User: The target is a winged helix-turn-helix transcriptional regulator from Aureivirga.

Target sequence: MKITIPQKDATNDQPLLALFDILGQNWSLRIIWSLKDGPCKFRELLYRCGTSSPTTLNKRIKELKNLHLLELSKDGYILTPLGLSLCTQLNLLKPWTKEWARKFPS

Starting minibinder: QEKLKDKRPDKSLLKLAKEYDIDPLFLEDMYEIGIEKGMTREEFIAYVKLVMKDPGSFENVDVEKLKKEVNN

A model of the two together, with the target as the first chain:
């Protein structure tokens, strides 16, 4: 399996490292972030992620569904409550990324 | 051959999608393209198989070439 599953009884960093494996897969973060403001259909996600590979996107979506981070609704893909909670944590990176970006010439 | 006319794929097409590991909303978007391009059911099934082999075909399908392959 390409995606590490977090272990409920782990006493170490295993669940965090499992998250790193998920986030390191192509498009995973882009999919999650694209859904933070509401549902998206497949073609809209394809556009927002900037990928030309719908089969890669298809695989990523199925993996994220199996990891309980997104689900299907009548209006398209949506984040689960767990997925929304992850996005809240990711949003805390915004000030850091602005300072990081200052290191690069424009 | 009769062209696609329902707005959503039927149960047998959803079963085919499951066999190809295709997410239901991915199939729905392919189905919308199939309707836009005037595909028959047989042509649509060929289109789905083509997309899984050559993903660039998803939004850029050569319908005339596909029709020839199905009808020869």
């Amino acid at each position: 399996m390409k995606i590490t599953i977090p272990q409920k009884d782990a006493t170490n960093d295993q669940p965090l490292l499992a998250l790193f494996d998920i986030l390191g897969q192509n498009w995973s973060l882009r999919i999650i972030w694209s859904l933070k403001d509401g549902p998206c259909k497949f073609r809209e996600l394809l556009y927002r992620c900037g990928t030309s590979s719908p089969t890669t996107l298809n695989k990523r979506i199925k993996e994220l569904k199996n990891l309980h981070l997104l689900e299907l609704s009548k209006d398209g893909y949506i984040l689960t409550p767990l997925g929304l909670s992850l996005c809240t944590q990711l949003n805390l990176l915004k000030p850091w990324t602005k300072e990081w970006a200052r290191k690069f010439p424009s | 051959q009769e062209k696609l006319k329902d707005k959503r794929p039927d149960k047998s097409l959803l079963k085919l999608a499951k066999e190809y590991d295709i997410d239901p909303l991915f199939l729905e978007d392919m189905y919308e393209i199939g309707i836009e391009k005037g595909m028959t059911r047989e042509e649509f099934i060929a289109y789905v198989k083509l997309v899984m082999k050559d993903p660039g075909s998803f939004e850029n399908v050569d319908v005339e070439k596909l029709k020839k392959e199905v009808n020869n």

All structures and binding changes here are computed, not measured.

In the first trial, what does D29E/M52F/F58L do to the binder?

Expert: D29 rests against target F42 and R43, M52 against T55, and F58 against F42, R43, L46 and P54. The variant comes out far behind in the prediction, with no reliable pose. Leucine may underfill the space of F58's ring, though any of the edits could be responsible.

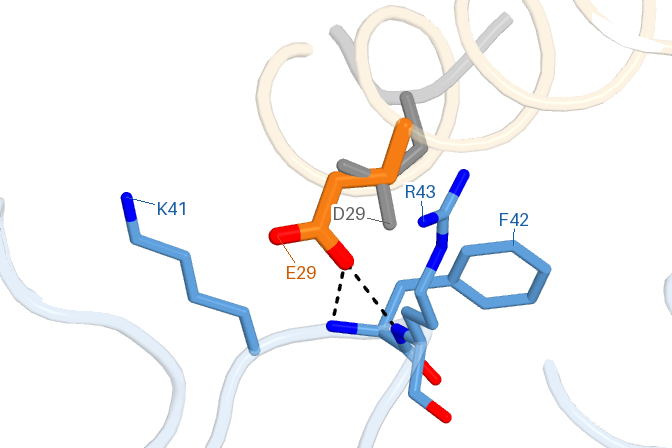
D29E beside target K41, F42 and R43, with the old side chain gray, the new one orange and target residues blue. Here and below, any dashes link polar atoms that lie close in one sampled model; the discussion ignores those that don't recur across predictions.

User: What about L14I/P55E/K65E?

Expert: Binder L14 and K65 make no lasting contact, while loop residue P55 touches target P54 and T55. The modelled interface improves, and this becomes the parent sequence. None of the new residues holds the target, but E32 gains a salt bridge to target R43, V51 meets P54, and D54 hydrogen-bonds to S53. A looser loop may allow this rearrangement.

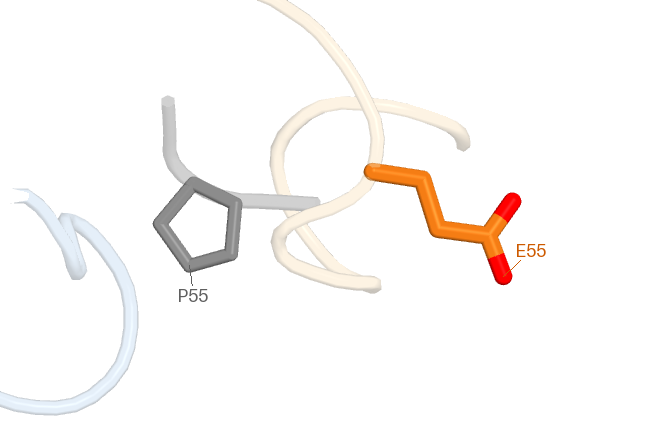
P55E, with the old binder overlaid on the new pose and no target residue near enough to draw.

User: How does L25Y/E32Q/F58W fare?

Expert: L25, in helix 2, lies against target L72, G76 and Y77, E32 pairs with R43, and F58 covers F42, R43 and L46. The edits are predicted to destabilize the complex severely, and no convincing pose emerges. Larger rings may crowd both patches, while glutamine gives up a charge.

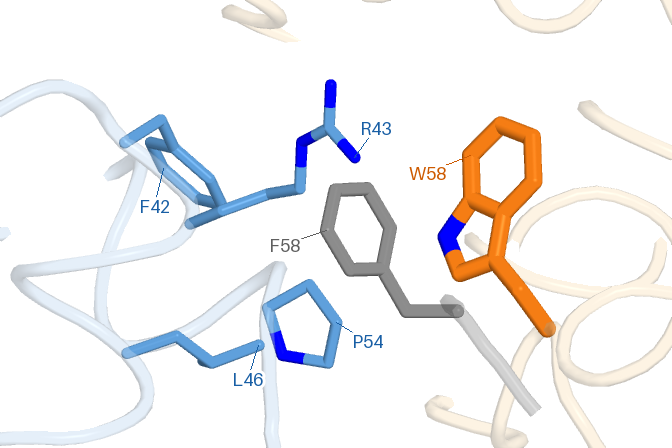
F58W overlaid on the earlier pose, near target F42, R43, L46 and P54.

User: And D21I/I33S/D54E?

Expert: Loop residue D21 forms a salt bridge with target K62, I33 leans on R43, and D54 hydrogen-bonds to S53 and T55. This variant is far inferior by the score and has no dependable placement. Lost charge, reduced packing and an overlong hydrogen-bond partner are all plausible causes.

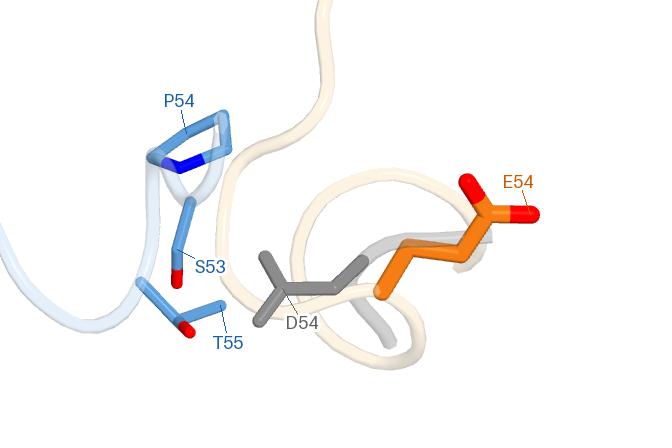
D54E overlaid on the earlier pose, near target S53, P54 and T55.

User: What happens with D23E/L25M/D29Q?

Expert: Loop residue D23 bonds to target N58, K65 and Y77, L25 sits by L72, and D29 hydrogen-bonds to the backbone of F42 and R43. The modelled interface deteriorates. E23 keeps its bonds and touches more, M25 shifts toward target K41 and F42, and Q29 stops packing against F42. Binder E32 and D54 lose their links to target R43 and S53, so the longer side chains may displace the binder.

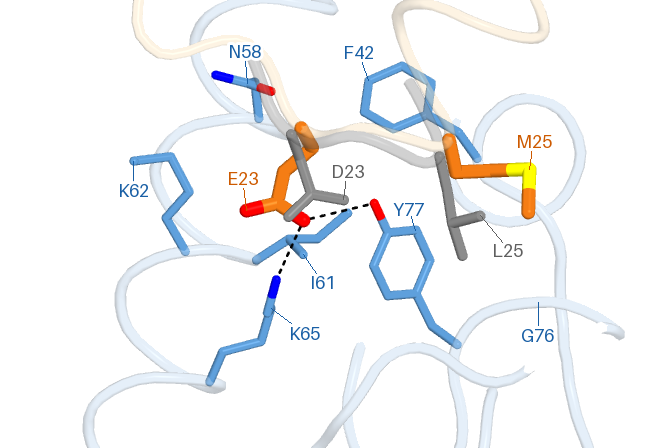
D23E and L25M among target F42, N58, K62, K65 and Y77.

User: Where does D23W/E32K/I33S land?

Expert: D23 pairs with target K65, and E32 and I33 both meet R43. It lands far behind in the prediction, without a trustworthy pose. Two acids that faced positive charges are gone, and the new lysine probably repels the target arginine.

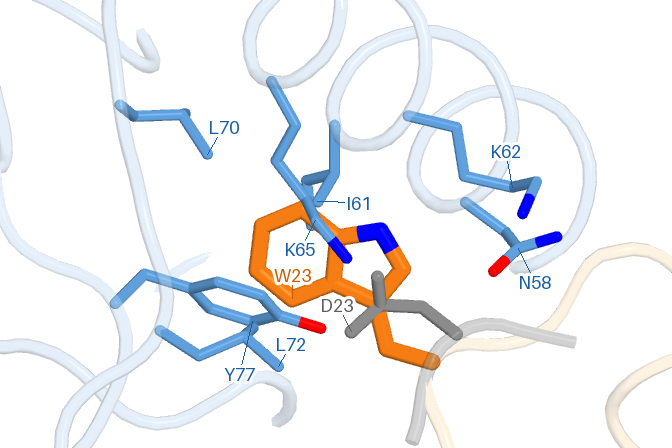
D23W overlaid on the earlier pose, near target N58, K62, K65 and Y77.

User: What does L25F/F26I/E32D change?

Expert: All lie in helix 2: L25 touches target L72, G76 and Y77, F26 touches F42, P54 and N58, and E32 reaches R43. The modelled interface deteriorates sharply. F25 leaves Y77 for target K41 and the stretch from L72 to G76, I26 loses P54, and D32 makes no stable contact. Binder D23 also loses its backbone bond to target N58, suggesting that the reshaped hydrophobic pair seats differently.

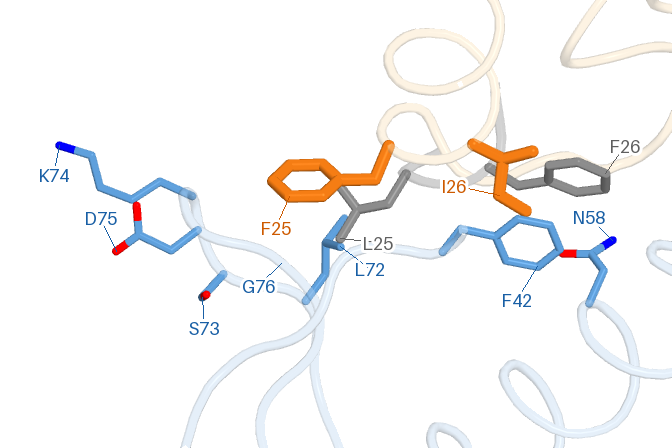
L25F and F26I with target F42, N58 and L72 through G76.

User: What of P24R/F26R/E36A?

Expert: In helix 2, P24 touches target L72, F26 lies against F42 and P54, and E36 pairs with R43. The edits are predicted to destabilize the complex greatly, leaving its arrangement uncertain. Adding arginines and removing an acid probably suits this positively charged surface poorly.

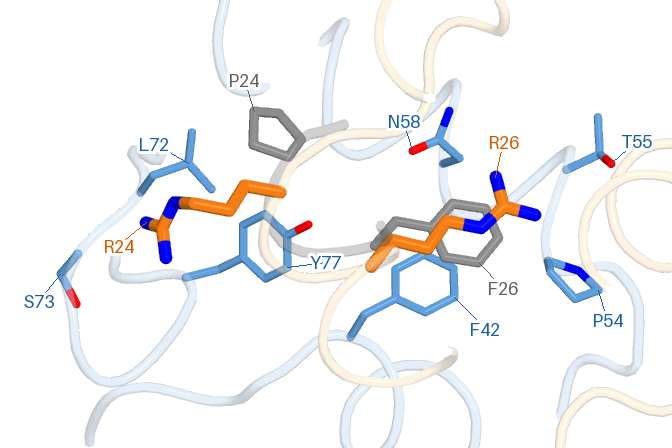
F26R and P24R near target F42, P54, N58 and L72.

User: How about D21I/D23E/V51A?

Expert: D21 and D23 form salt bridges with target K62 and K65, and V51, in helix 3, touches P54. The variant is inferior by the score. I21 keeps the backbone bond to target N58 but cannot form a salt bridge, and A51 only grazes T55. E23 again touches more of the target, while binder D29 loses hold of target F42. The lost charge pair and packing may outweigh the added contacts.

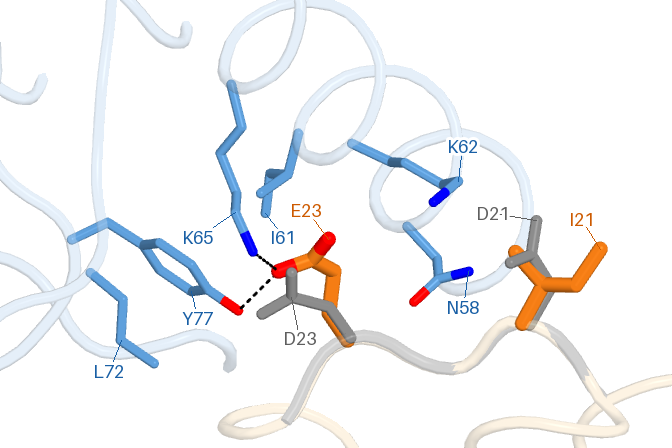
D23E and D21I beside target N58, I61, K62, K65 and Y77.

User: What does the prediction make of L25V/F26R?

Expert: These neighbors cover the target's hydrophobic surface, L25 at L72 and Y77, and F26 at F42 and P54. The pair comes out far behind in the prediction, with no settled pose. Valine may be too short, and arginine brings charge where a nonpolar ring sat.

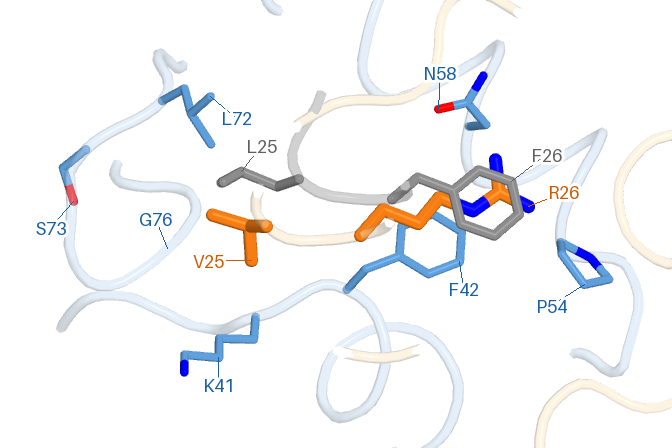
L25V and F26R near target F42, P54, N58 and L72.

User: And D23W/D29Y/M52Y?

Expert: D23 bonds to target K65 and Y77, D29 to the backbone of F42 and R43, and M52 touches T55. The modelled interface deteriorates drastically, and the binder cannot be placed reliably. Three bulky rings may not fit, and two acids are lost too.

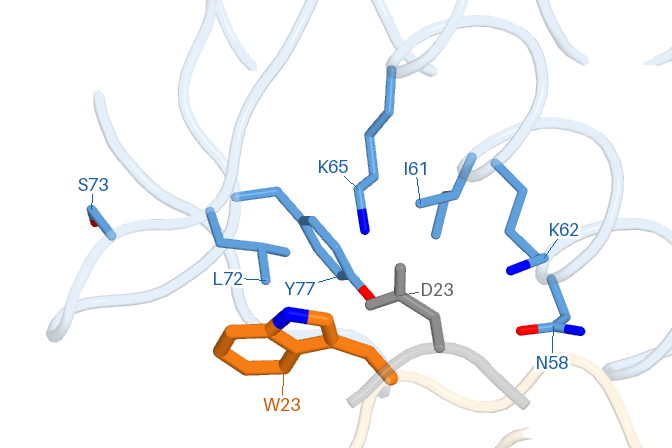
D23W overlaid on the earlier pose, near target N58, K65, L72 and Y77.

User: What follows from D29A/R41N/E55P?

Expert: D29 packs and hydrogen-bonds at target F42 and R43, while binder R41 and E55 have no persistent contact. The edits are predicted to stabilize the complex, giving a new parent sequence. A29 keeps the packing without the bonds, N41 stays clear, and the restored P55 touches target P54 and T55 again. The contacts gained earlier by binder E32, V51 and D54 disappear. Alanine may fit snugly without the cost of burying a charge, but its effect is not isolated.

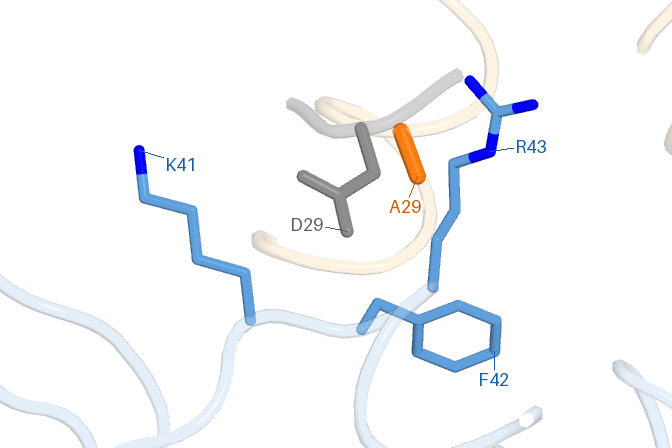
D29A beside target K41, F42 and R43.

User: How does F58Y/E59D compare?

Expert: In this loop, F58 touches target F42, R43, L46 and P54, and E59 pairs with R43. The variant comes out behind in the prediction. Y58 keeps only L46 and P54, and D59 loses its salt bridge, although binder E32 regains one to target R43. The hydroxyl may shift the ring, and aspartate may not reach.

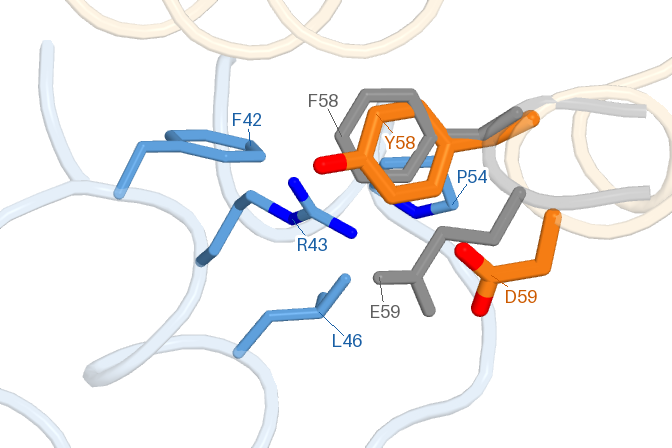
F58Y and E59D with target F42, R43, L46 and P54.

User: What about P24E/L25V/P55Y?

Expert: P24 and L25 share target L72, and P55 meets target P54 and T55. The result is much inferior by the score, with no credible pose. Replacing both prolines could alter the backbone, and valine may leave a gap.

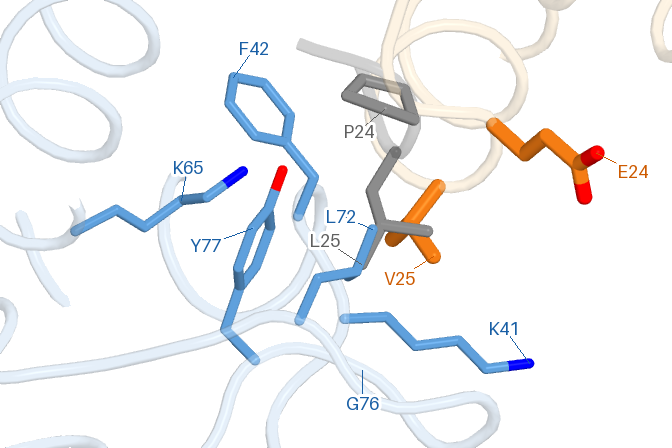
L25V and P24E near target F42, K65, L72 and Y77.

User: What does D6G/K18E do?

Expert: Neither D6, in a loop, nor K18, in helix 1, contacts the target consistently. The variant is superior by the score and becomes the parent sequence. The new residues make no steady contact either, so contacts do not explain the gain.

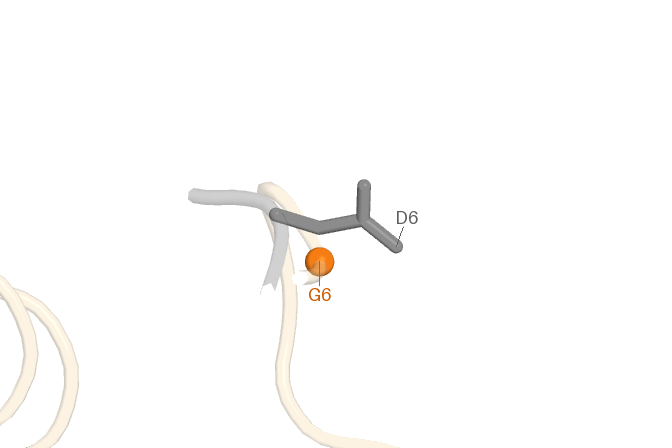
D6G, with no target residue near enough to draw.

User: How does L25K/F58Y/E59Y turn out?

Expert: L25 lies by target L72 and Y77, F58 by F42 and L46, and E59 pairs with R43. These edits are predicted to destabilize the complex heavily, and no pose is convincing. Both hydrophobic contacts become more polar and an acid is removed, any of which could matter.

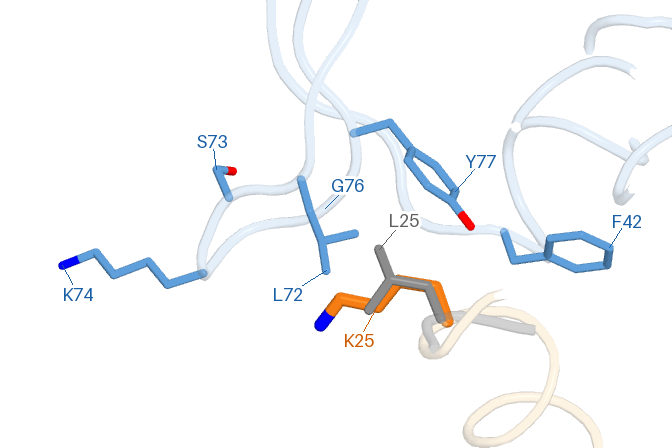
L25K near target F42, L72, K74, G76 and Y77.

User: And L25V/E36L/E59Q?

Expert: L25 touches target L72, G76 and Y77, while E36 and E59 both pair with R43. The variant falls far behind in the prediction and lacks a reliable pose. Neither leucine nor glutamine can balance the arginine's charge, and valine again may pack poorly.

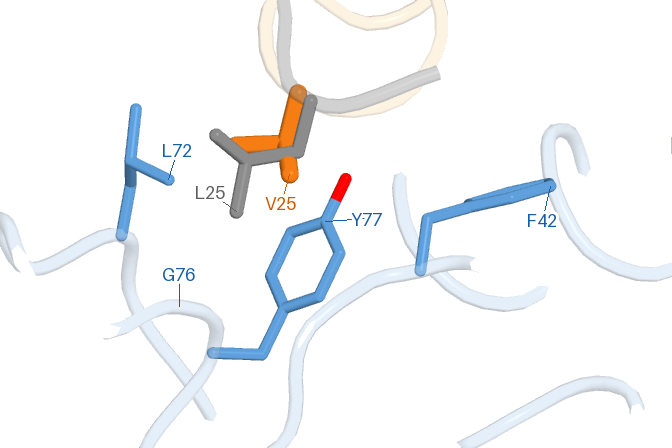
L25V near target F42, L72, G76 and Y77.

User: Which design is best overall, and what does this target want?

Expert: The best carries D6G/L14I/K18E/D29A/R41N/K65E, with P55 restored. It is far superior to the start by the score, and its predicted interface is confident.

Final sequence: QEKLKGKRPDKSLIKLAEEYDIDPLFLEAMYEIGIEKGMTNEEFIAYVKLVMKDPGSFENVDVEELKKEVNN

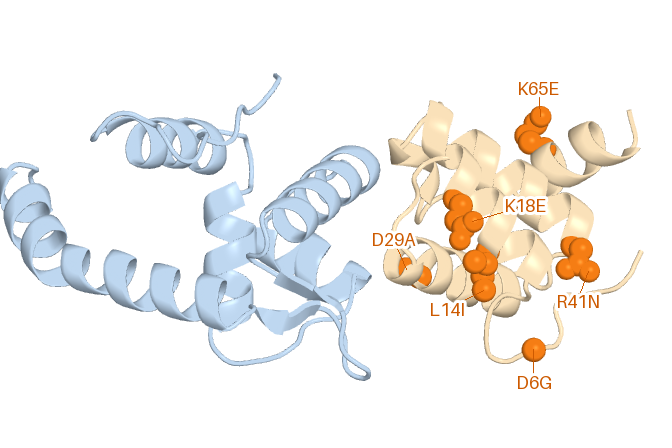
The whole final complex, with the target pale blue, the binder pale orange and side chains that differ from the start as orange spheres.

The predictions favor a hydrophobic center flanked by acids. Binder L25 covers target L72, G76 and Y77, with P24 alongside. Binder F26 and F58 share target F42 and P54, while binder M52 and P55 meet target T55. Every variant replacing L25, F26 or F58 comes out behind, though always with other edits present.

Around that center, the predictions favor short acids at binder 21 and 23, facing target K62 and K65, with backbone bonds to N58. Target R43 takes salt bridges from binder E36 and E59 and packing from I33. At binder 29, the only edited position that touches the target in the final design, small alanine appears to suit F42 and R43.

The predictions argue against bulky rings at binder 23 or 29, resizing the central hydrophobic residues, removing the flanking acids, and placing positive charge opposite the target's lysines and arginine.